# Design review: a nanobody against a YdhG-like domain-containing protein

The target was a YdhG-like domain-containing protein from Gammaproteobacteria.

Target sequence: MDFSTSDKVNDFLSDIQSISSEQFDMVIAIRDIFLKANEELVEGIKYDGLVFNVSNILVGGIYTYKEHISIEFSNGANFIDTDSVLEGSGKKRRHLKIYESDDISQKNIAYFVNQAVNN

Starting nanobody, numbered sequentially along the chain: QVQLVESGGGMVQPGGSLRLSCAASGFLISSYLMSWVRRAPGKGPEWVSTIYKYSGETSYADSVKGRFTISRDNAKNTLYLQMNSLKPEDTALYYCTAARGNLFRGSTDGYDYWGQGTQVTVSS

All structures and effects on binding were computed, not measured.

## 1. Leu103 to Ile

Introduced into the starting binder, Leu103 to Ile was a predicted improvement for binding. This CDR3 residue only grazed target Tyr65 in either form, so the contacts did not explain the gain. Isoleucine branches closer to the backbone and may have steadied the loop. The mutant became the template, the best design so far and the base for further mutation.

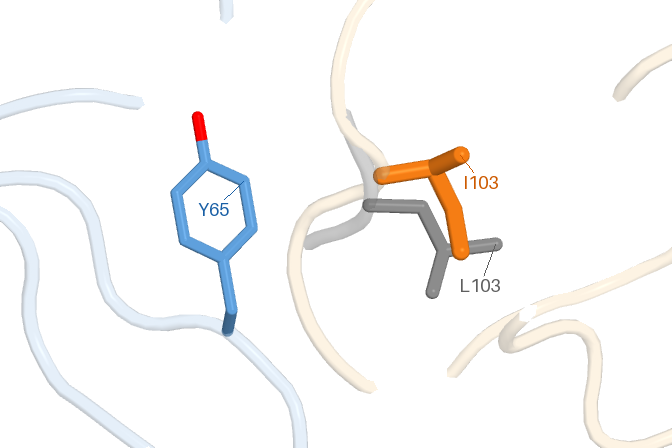
Leu103 to Ile beside target Tyr65, with the old side chain in gray, the new one in orange and the target in blue. The close-ups each come from a single predicted structure, whose polar contacts are dashed; the text counts only contacts that most of the models share.

## 2. Gly101 to Gln and Asn102 to Glu

Gly101 to Gln with Asn102 to Glu was flagged in the prediction as probably looser than the template. In CDR3, Gln101 reached target Ile19 and Tyr65 and hydrogen-bonded to Gln23, where glycine had only brushed Thr64. Glu102 kept the main-chain bond to target Thr64, but lost asparagine's hydrogen bonds to the backbone of Tyr47 and Asp48 and put a negative charge near Asp48. Those costs plausibly outweighed the new contacts, although the mutations were not separated. Neither was kept.

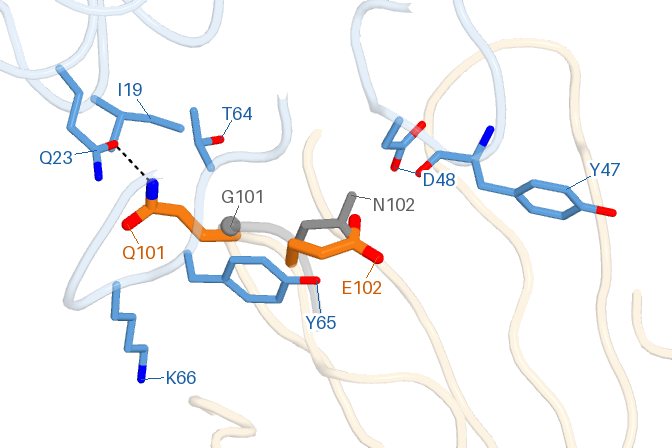
Gly101 to Gln and Asn102 to Glu, with target Ile19, Gln23, Tyr47, Asp48, Thr64 and Tyr65.

## 3. Tyr52 to His

Per the model, Tyr52 to His probably lowered affinity for the target by a wide margin. Both rings lay against target Tyr47 and Asp48 from CDR2, so no lost contact accounted for the drop. The smaller, more polar histidine may have covered that surface less well. Tyr52 stayed.

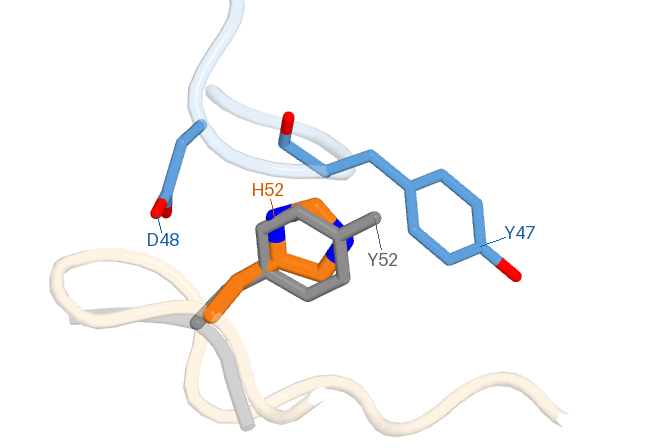
Tyr52 to His next to target Tyr47 and Asp48.

## 4. Lys53 to Tyr

The computed verdict on Lys53 to Tyr was greatly reduced binding. Lysine at this CDR2 position formed a salt bridge with Asp15, on a target helix, while its backbone hydrogen-bonded to target Asp48. Tyrosine preserved only the backbone bond, which suggested that the charge pairing mattered. The template was unchanged.

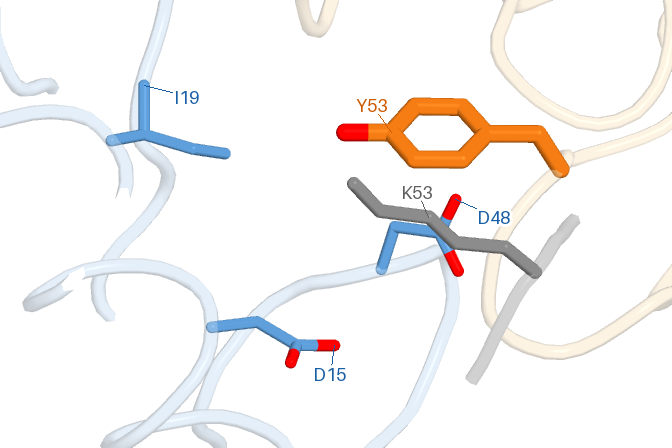
Lys53 to Tyr with target Asp15, Ile19 and Asp48.

## 5. Lys53 to Pro

My read of the prediction for Lys53 to Pro was a probable large loss in affinity. The salt bridge to target Asp15 disappeared again, and so did the backbone bond to Asp48, leaving only a faint touch there. Proline has neither a charge nor a backbone amide hydrogen, which would account for both losses. Lys53 was retained.

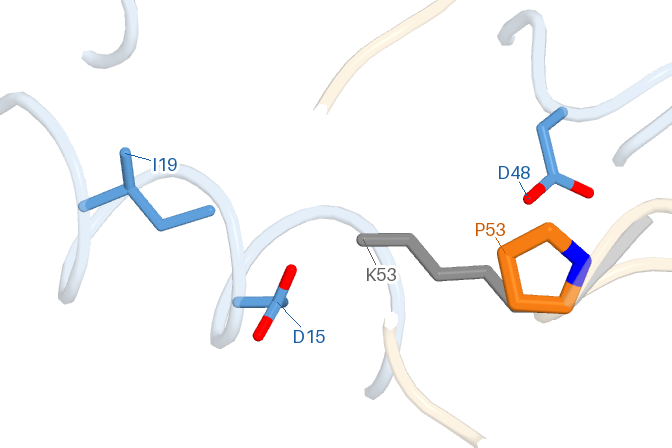
Lys53 to Pro with target Asp15, Ile19 and Asp48.

## 6. Asn102 to Pro

The change was Asn102 to Pro, and its modelled effect was a looser hold on the target. Asparagine had hydrogen-bonded to the backbone of target Tyr47 and Asp48, paired main chain to main chain with Thr64, and rested on Tyr65. Proline simply leaned on Thr64. Like glutamate in mutant 2, it lacked a side-chain hydrogen-bond donor, which this site appeared to favor. The mutation was dropped.

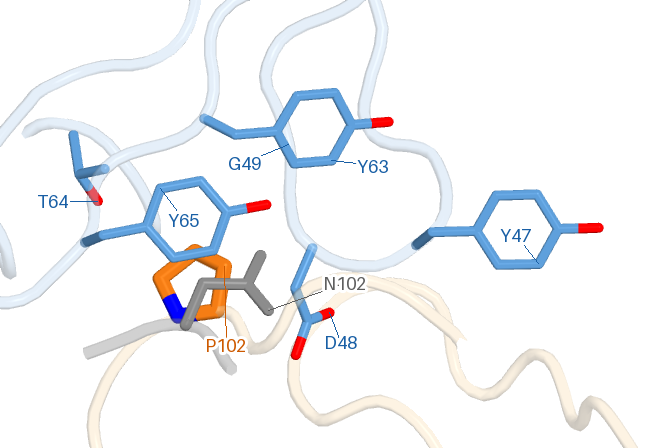
Asn102 to Pro among target Tyr47, Asp48, Gly49, Tyr63, Thr64 and Tyr65.

## 7. Tyr52 to Ile and Asn102 to Leu

Introduced together, Tyr52 to Ile and Asn102 to Leu were a major predicted setback for binding. The mutant could not be placed reliably on the target, so its contacts were unknown. Both original residues had engaged target Tyr47 and Asp48, and replacing a ring and an amide with aliphatic groups may have undone the grip on that loop. Neither mutation could be blamed alone, and neither was carried forward.

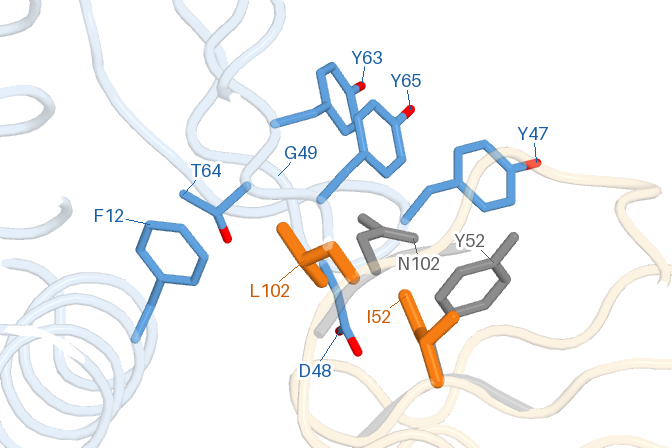
Tyr52 to Ile and Asn102 to Leu, laid onto the template's pose, with target Phe12, Tyr47, Asp48, Thr64 and Tyr65.

## 8. Ile103 to Leu and Asp112 to Glu

Ile103 to Leu with Asp112 to Glu was flagged by the model as probably much looser than the template. Ile103 had skimmed target Tyr65, and Asp112, also in CDR3, had formed a salt bridge with target Lys66. No dependable binding geometry emerged for the mutant. Since Leu103 merely restored the starting residue, Glu112 likely added to the damage, perhaps by carrying the same charge on too long a side chain. The template stood.

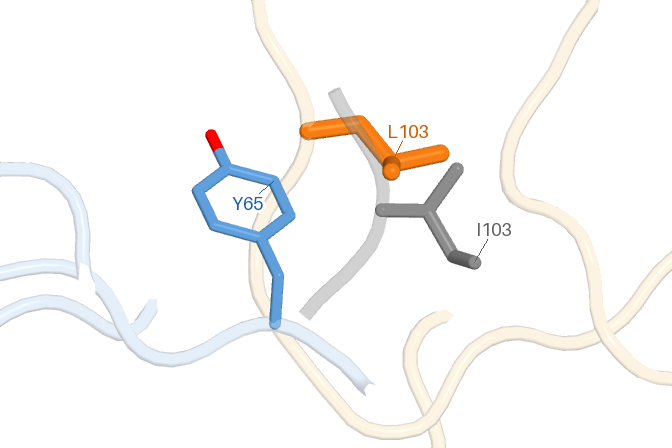
Ile103 to Leu beside target Tyr65.

## 9. Ser55 to Asn

Per the model, Ser55 to Asn probably boosted affinity for the target substantially. Serine at this CDR2 position had sat against target Ile45 and made a backbone hydrogen bond to Asp48. Asparagine instead hydrogen-bonded to target Lys8 and the backbone of Ile45. Its longer amide side chain thus linked a target helix and strand, a plausible source of the gain.

Elsewhere, binder Tyr54 gained contact with target Ile45, binder Glu57 came near the like charge of target Asp48, and binder Asn102 lost its main-chain bond to target Thr64. The mutant, carrying Asn55 and Ile103, became the template.

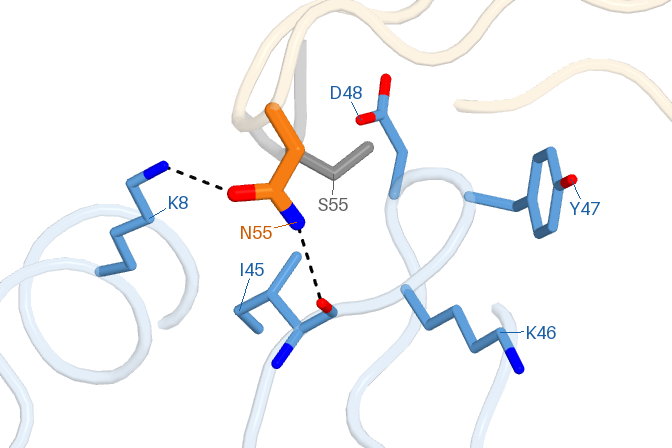
Ser55 to Asn with target Lys8, Ile45, Lys46, Tyr47 and Asp48.

## 10. Lys53 to His

The predicted verdict on Lys53 to His was sharply reduced binding. Histidine, shorter and mostly uncharged at neutral pH, kept the backbone bond to target Asp48 but lost the salt bridge to Asp15. Binder Asn102 regained its bond to target Thr64, and binder Glu57 no longer crowded target Asp48, but these shifts apparently did not compensate. Lys53 stayed.

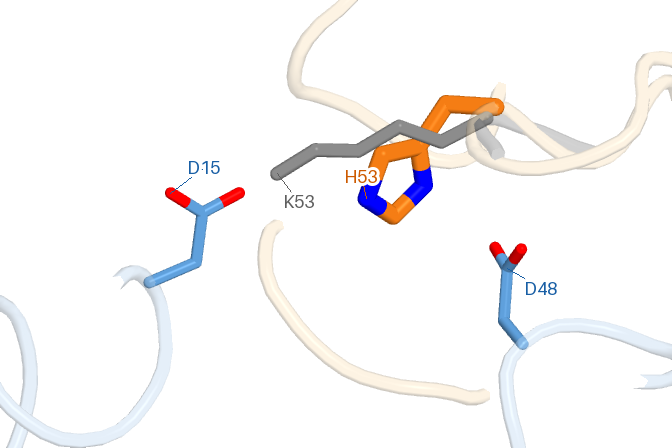
Lys53 to His with target Asp15 and Asp48.

## 11. Asp112 to Trp

I read the prediction for Asp112 to Trp as a probable steep loss in affinity. In this template the aspartate made only marginal contact with target Lys66, and tryptophan found no consistent partner. Binder Asn102, however, lost its bond to the backbone of target Tyr47 and its contact with Tyr65. Together with mutant 8, this hinted that a short aspartate helped maintain the shape of CDR3. It was retained.

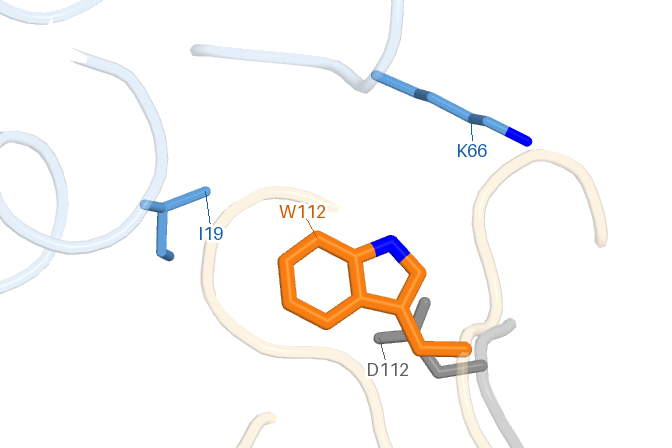
Asp112 to Trp with target Ile19 and Lys66.

## 12. Glu57 to Trp

The change was Glu57 to Trp, and its computed effect was a far looser hold on the target. Tryptophan still lay along target Lys46 and Tyr47 from CDR2 and removed the like charge near Asp48, but it lost the hydrogen bond to the Tyr47 backbone. Binder Asn55 also let go of target Lys8.

Those losses, or the ring's bulk, seemed to outweigh a salt bridge gained between binder Arg100 and target Asp15 and a restored bond from binder Asn102 to target Thor64. The mutation was not kept.

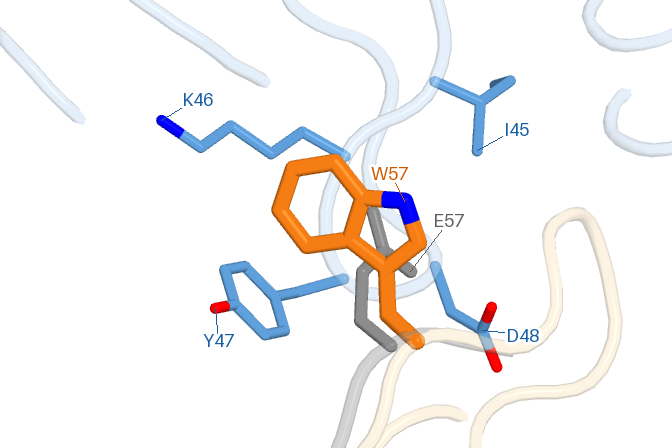
Glu57 to Trp along target Ile45, Lys46, Tyr47 and Asp48.

## 13. Gly101 to Leu and Phe104 to Pro

Introduced into CDR3, Gly101 to Leu and Phe104 to Pro were a predicted improvement for binding. Leucine settled against target Ile19, which glycine had hardly reached, while proline maintained phenylalanine's contact with target Tyr65. Binder Asn102 recovered its main-chain bond to target Thor64. Added hydrophobic contact and a stiffer loop were both plausible causes, and neither mutation was tested alone. Both joined the template.

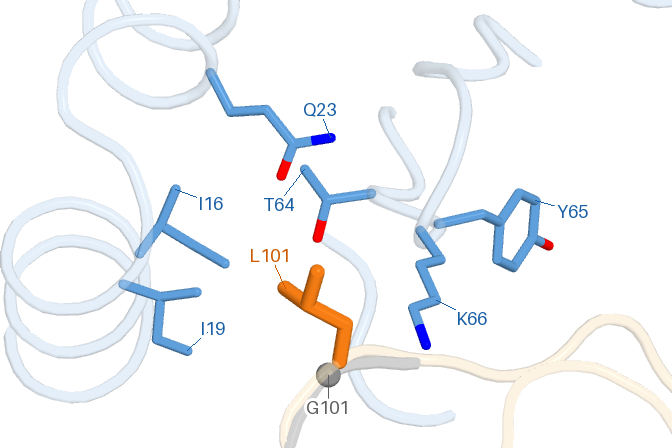
Gly101 to Leu among target Ile16, Ile19, Gln23, Thr64, Tyr65 and Lys66.

## 14. Leu101 to Ile

Leu101 to Ile was flagged as probably indistinguishable from the template in predicted binding. Isoleucine kept the contact with target Ile19 and added Tyr65, while binder Asn102 lost its bond to target Thor64. The site seemed to accept either branched hydrophobic shape. Leu101 remained.

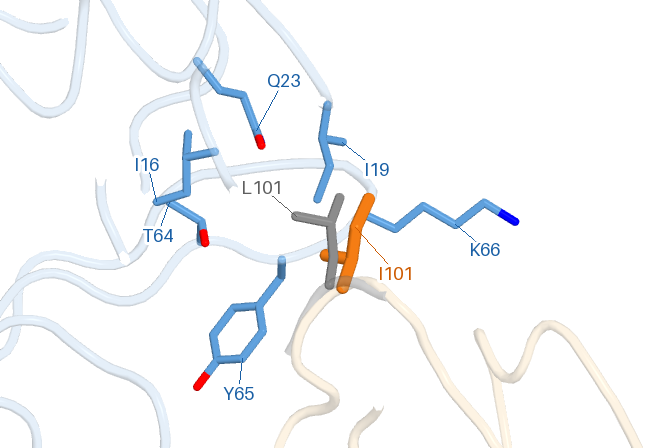
Leu101 to Ile among target Ile16, Ile19, Gln23, Thr64, Tyr65 and Lys66.

## 15. Ile103 to Pro

Per the model, Ile103 to Pro probably lowered affinity for the target. Both residues only brushed target Tyr65, so the local contacts offered no explanation. Farther away, binder Lys53 lost its salt bridge to target Asp15, suggesting that proline's constrained backbone altered how the binder sat. Ile103 was kept.

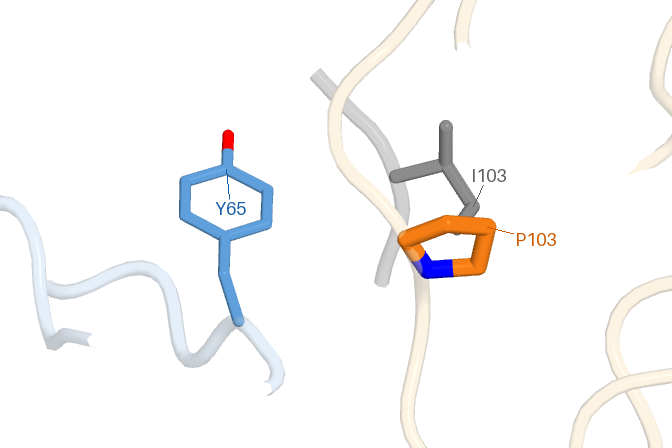
Ile103 to Pro beside target Tyr65.

## 16. Lys53 to Arg and Glu57 to Asp

The modelled verdict on Lys53 to Arg with Glu57 to Asp was reduced binding. Arginine kept the backbone bond to target Asp48, but its salt bridge went to Asp48 instead of Asp15. The shorter Asp57 held on to target Tyr47 and avoided the charge of Asp48, but no longer reached Lys46. Binder Leu101 gained contact with target Lys66, and binder Asn102 lost its bond to target Thor64.

Since both charges were conserved, side-chain reach and shape appeared to matter, although each mutation's share was unresolved. Neither was adopted.

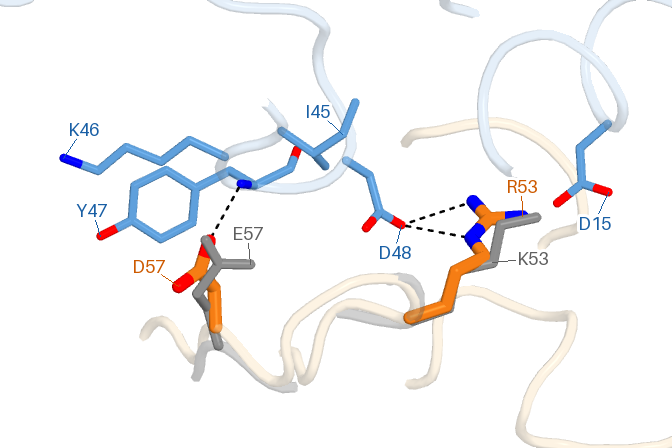
Lys53 to Arg and Glu57 to Asp with target Asp15, Ile45, Lys46, Tyr47 and Asp48.

## The resulting design

Mutant 13 was the best overall, with far better predicted binding than the starting nanobody and a confidently modelled interface. It carried Ser55 to Asn, Gly101 to Leu, Leu103 to Ile and Phe104 to Pro.

Final sequence: QVQLVESGGGMVQPGGSLRLSCAASGFLISSYLMSWVRRAPGKGPEWVSTIYKYNGETSYADSVKGRFTISRDNAKNTLYLQMNSLKPEDTALYYCTAARLNIPRGSTDGYDYWGQGTQVTVSS

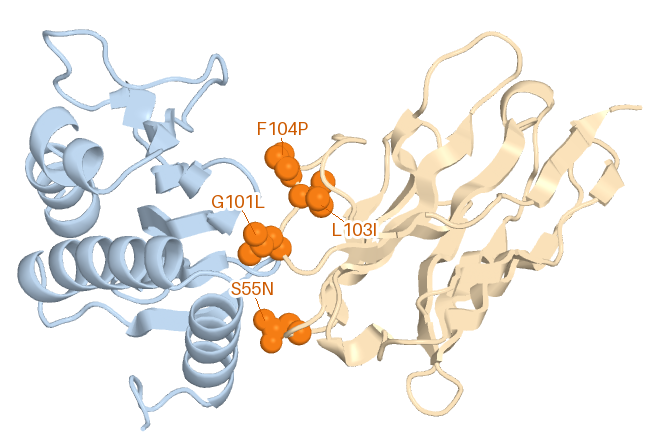
The whole final complex, with the target in pale blue, the binder in pale orange and side chains that differ from the start as orange spheres.

## What the predictions favored

The predictions favored a binder that held the target's Tyr47 and Asp48 loop with both CDR2 and CDR3. In CDR2, that meant a tyrosine ring at position 52, a lysine at 53 reaching target Asp15, an asparagine at 55 bonding to the backbone of target Ile45, and a glutamate at 57 bonding to that of Tyr47. The bond from Asn55 to target Lys8 did not persist in the final model. Binder Tyr54 engaged target Lys8, Asp11, Phe12, Asp15, Ile45 and Asp48, but was never varied.

In CDR3, they favored asparagine at 102 for hydrogen bonds to the target backbone. Leucine or isoleucine at 101 suited target Ile19, which binder Arg100 also touched, though both were assessed only with Pro104 against target Tyr65. Binder Ile103 and Asp112 were preferred despite little direct contact in the later templates, possibly for loop shape.

The changes to avoid, by these predictions, were removing the charge at 53, shrinking the ring at 52, placing tryptophan at 57 or 112, and placing proline at 53, 102 or 103. Glutamate or leucine at 102 and charge-conserving swaps at 53, 57 and 112 also warranted caution, although they appeared only in double mutants.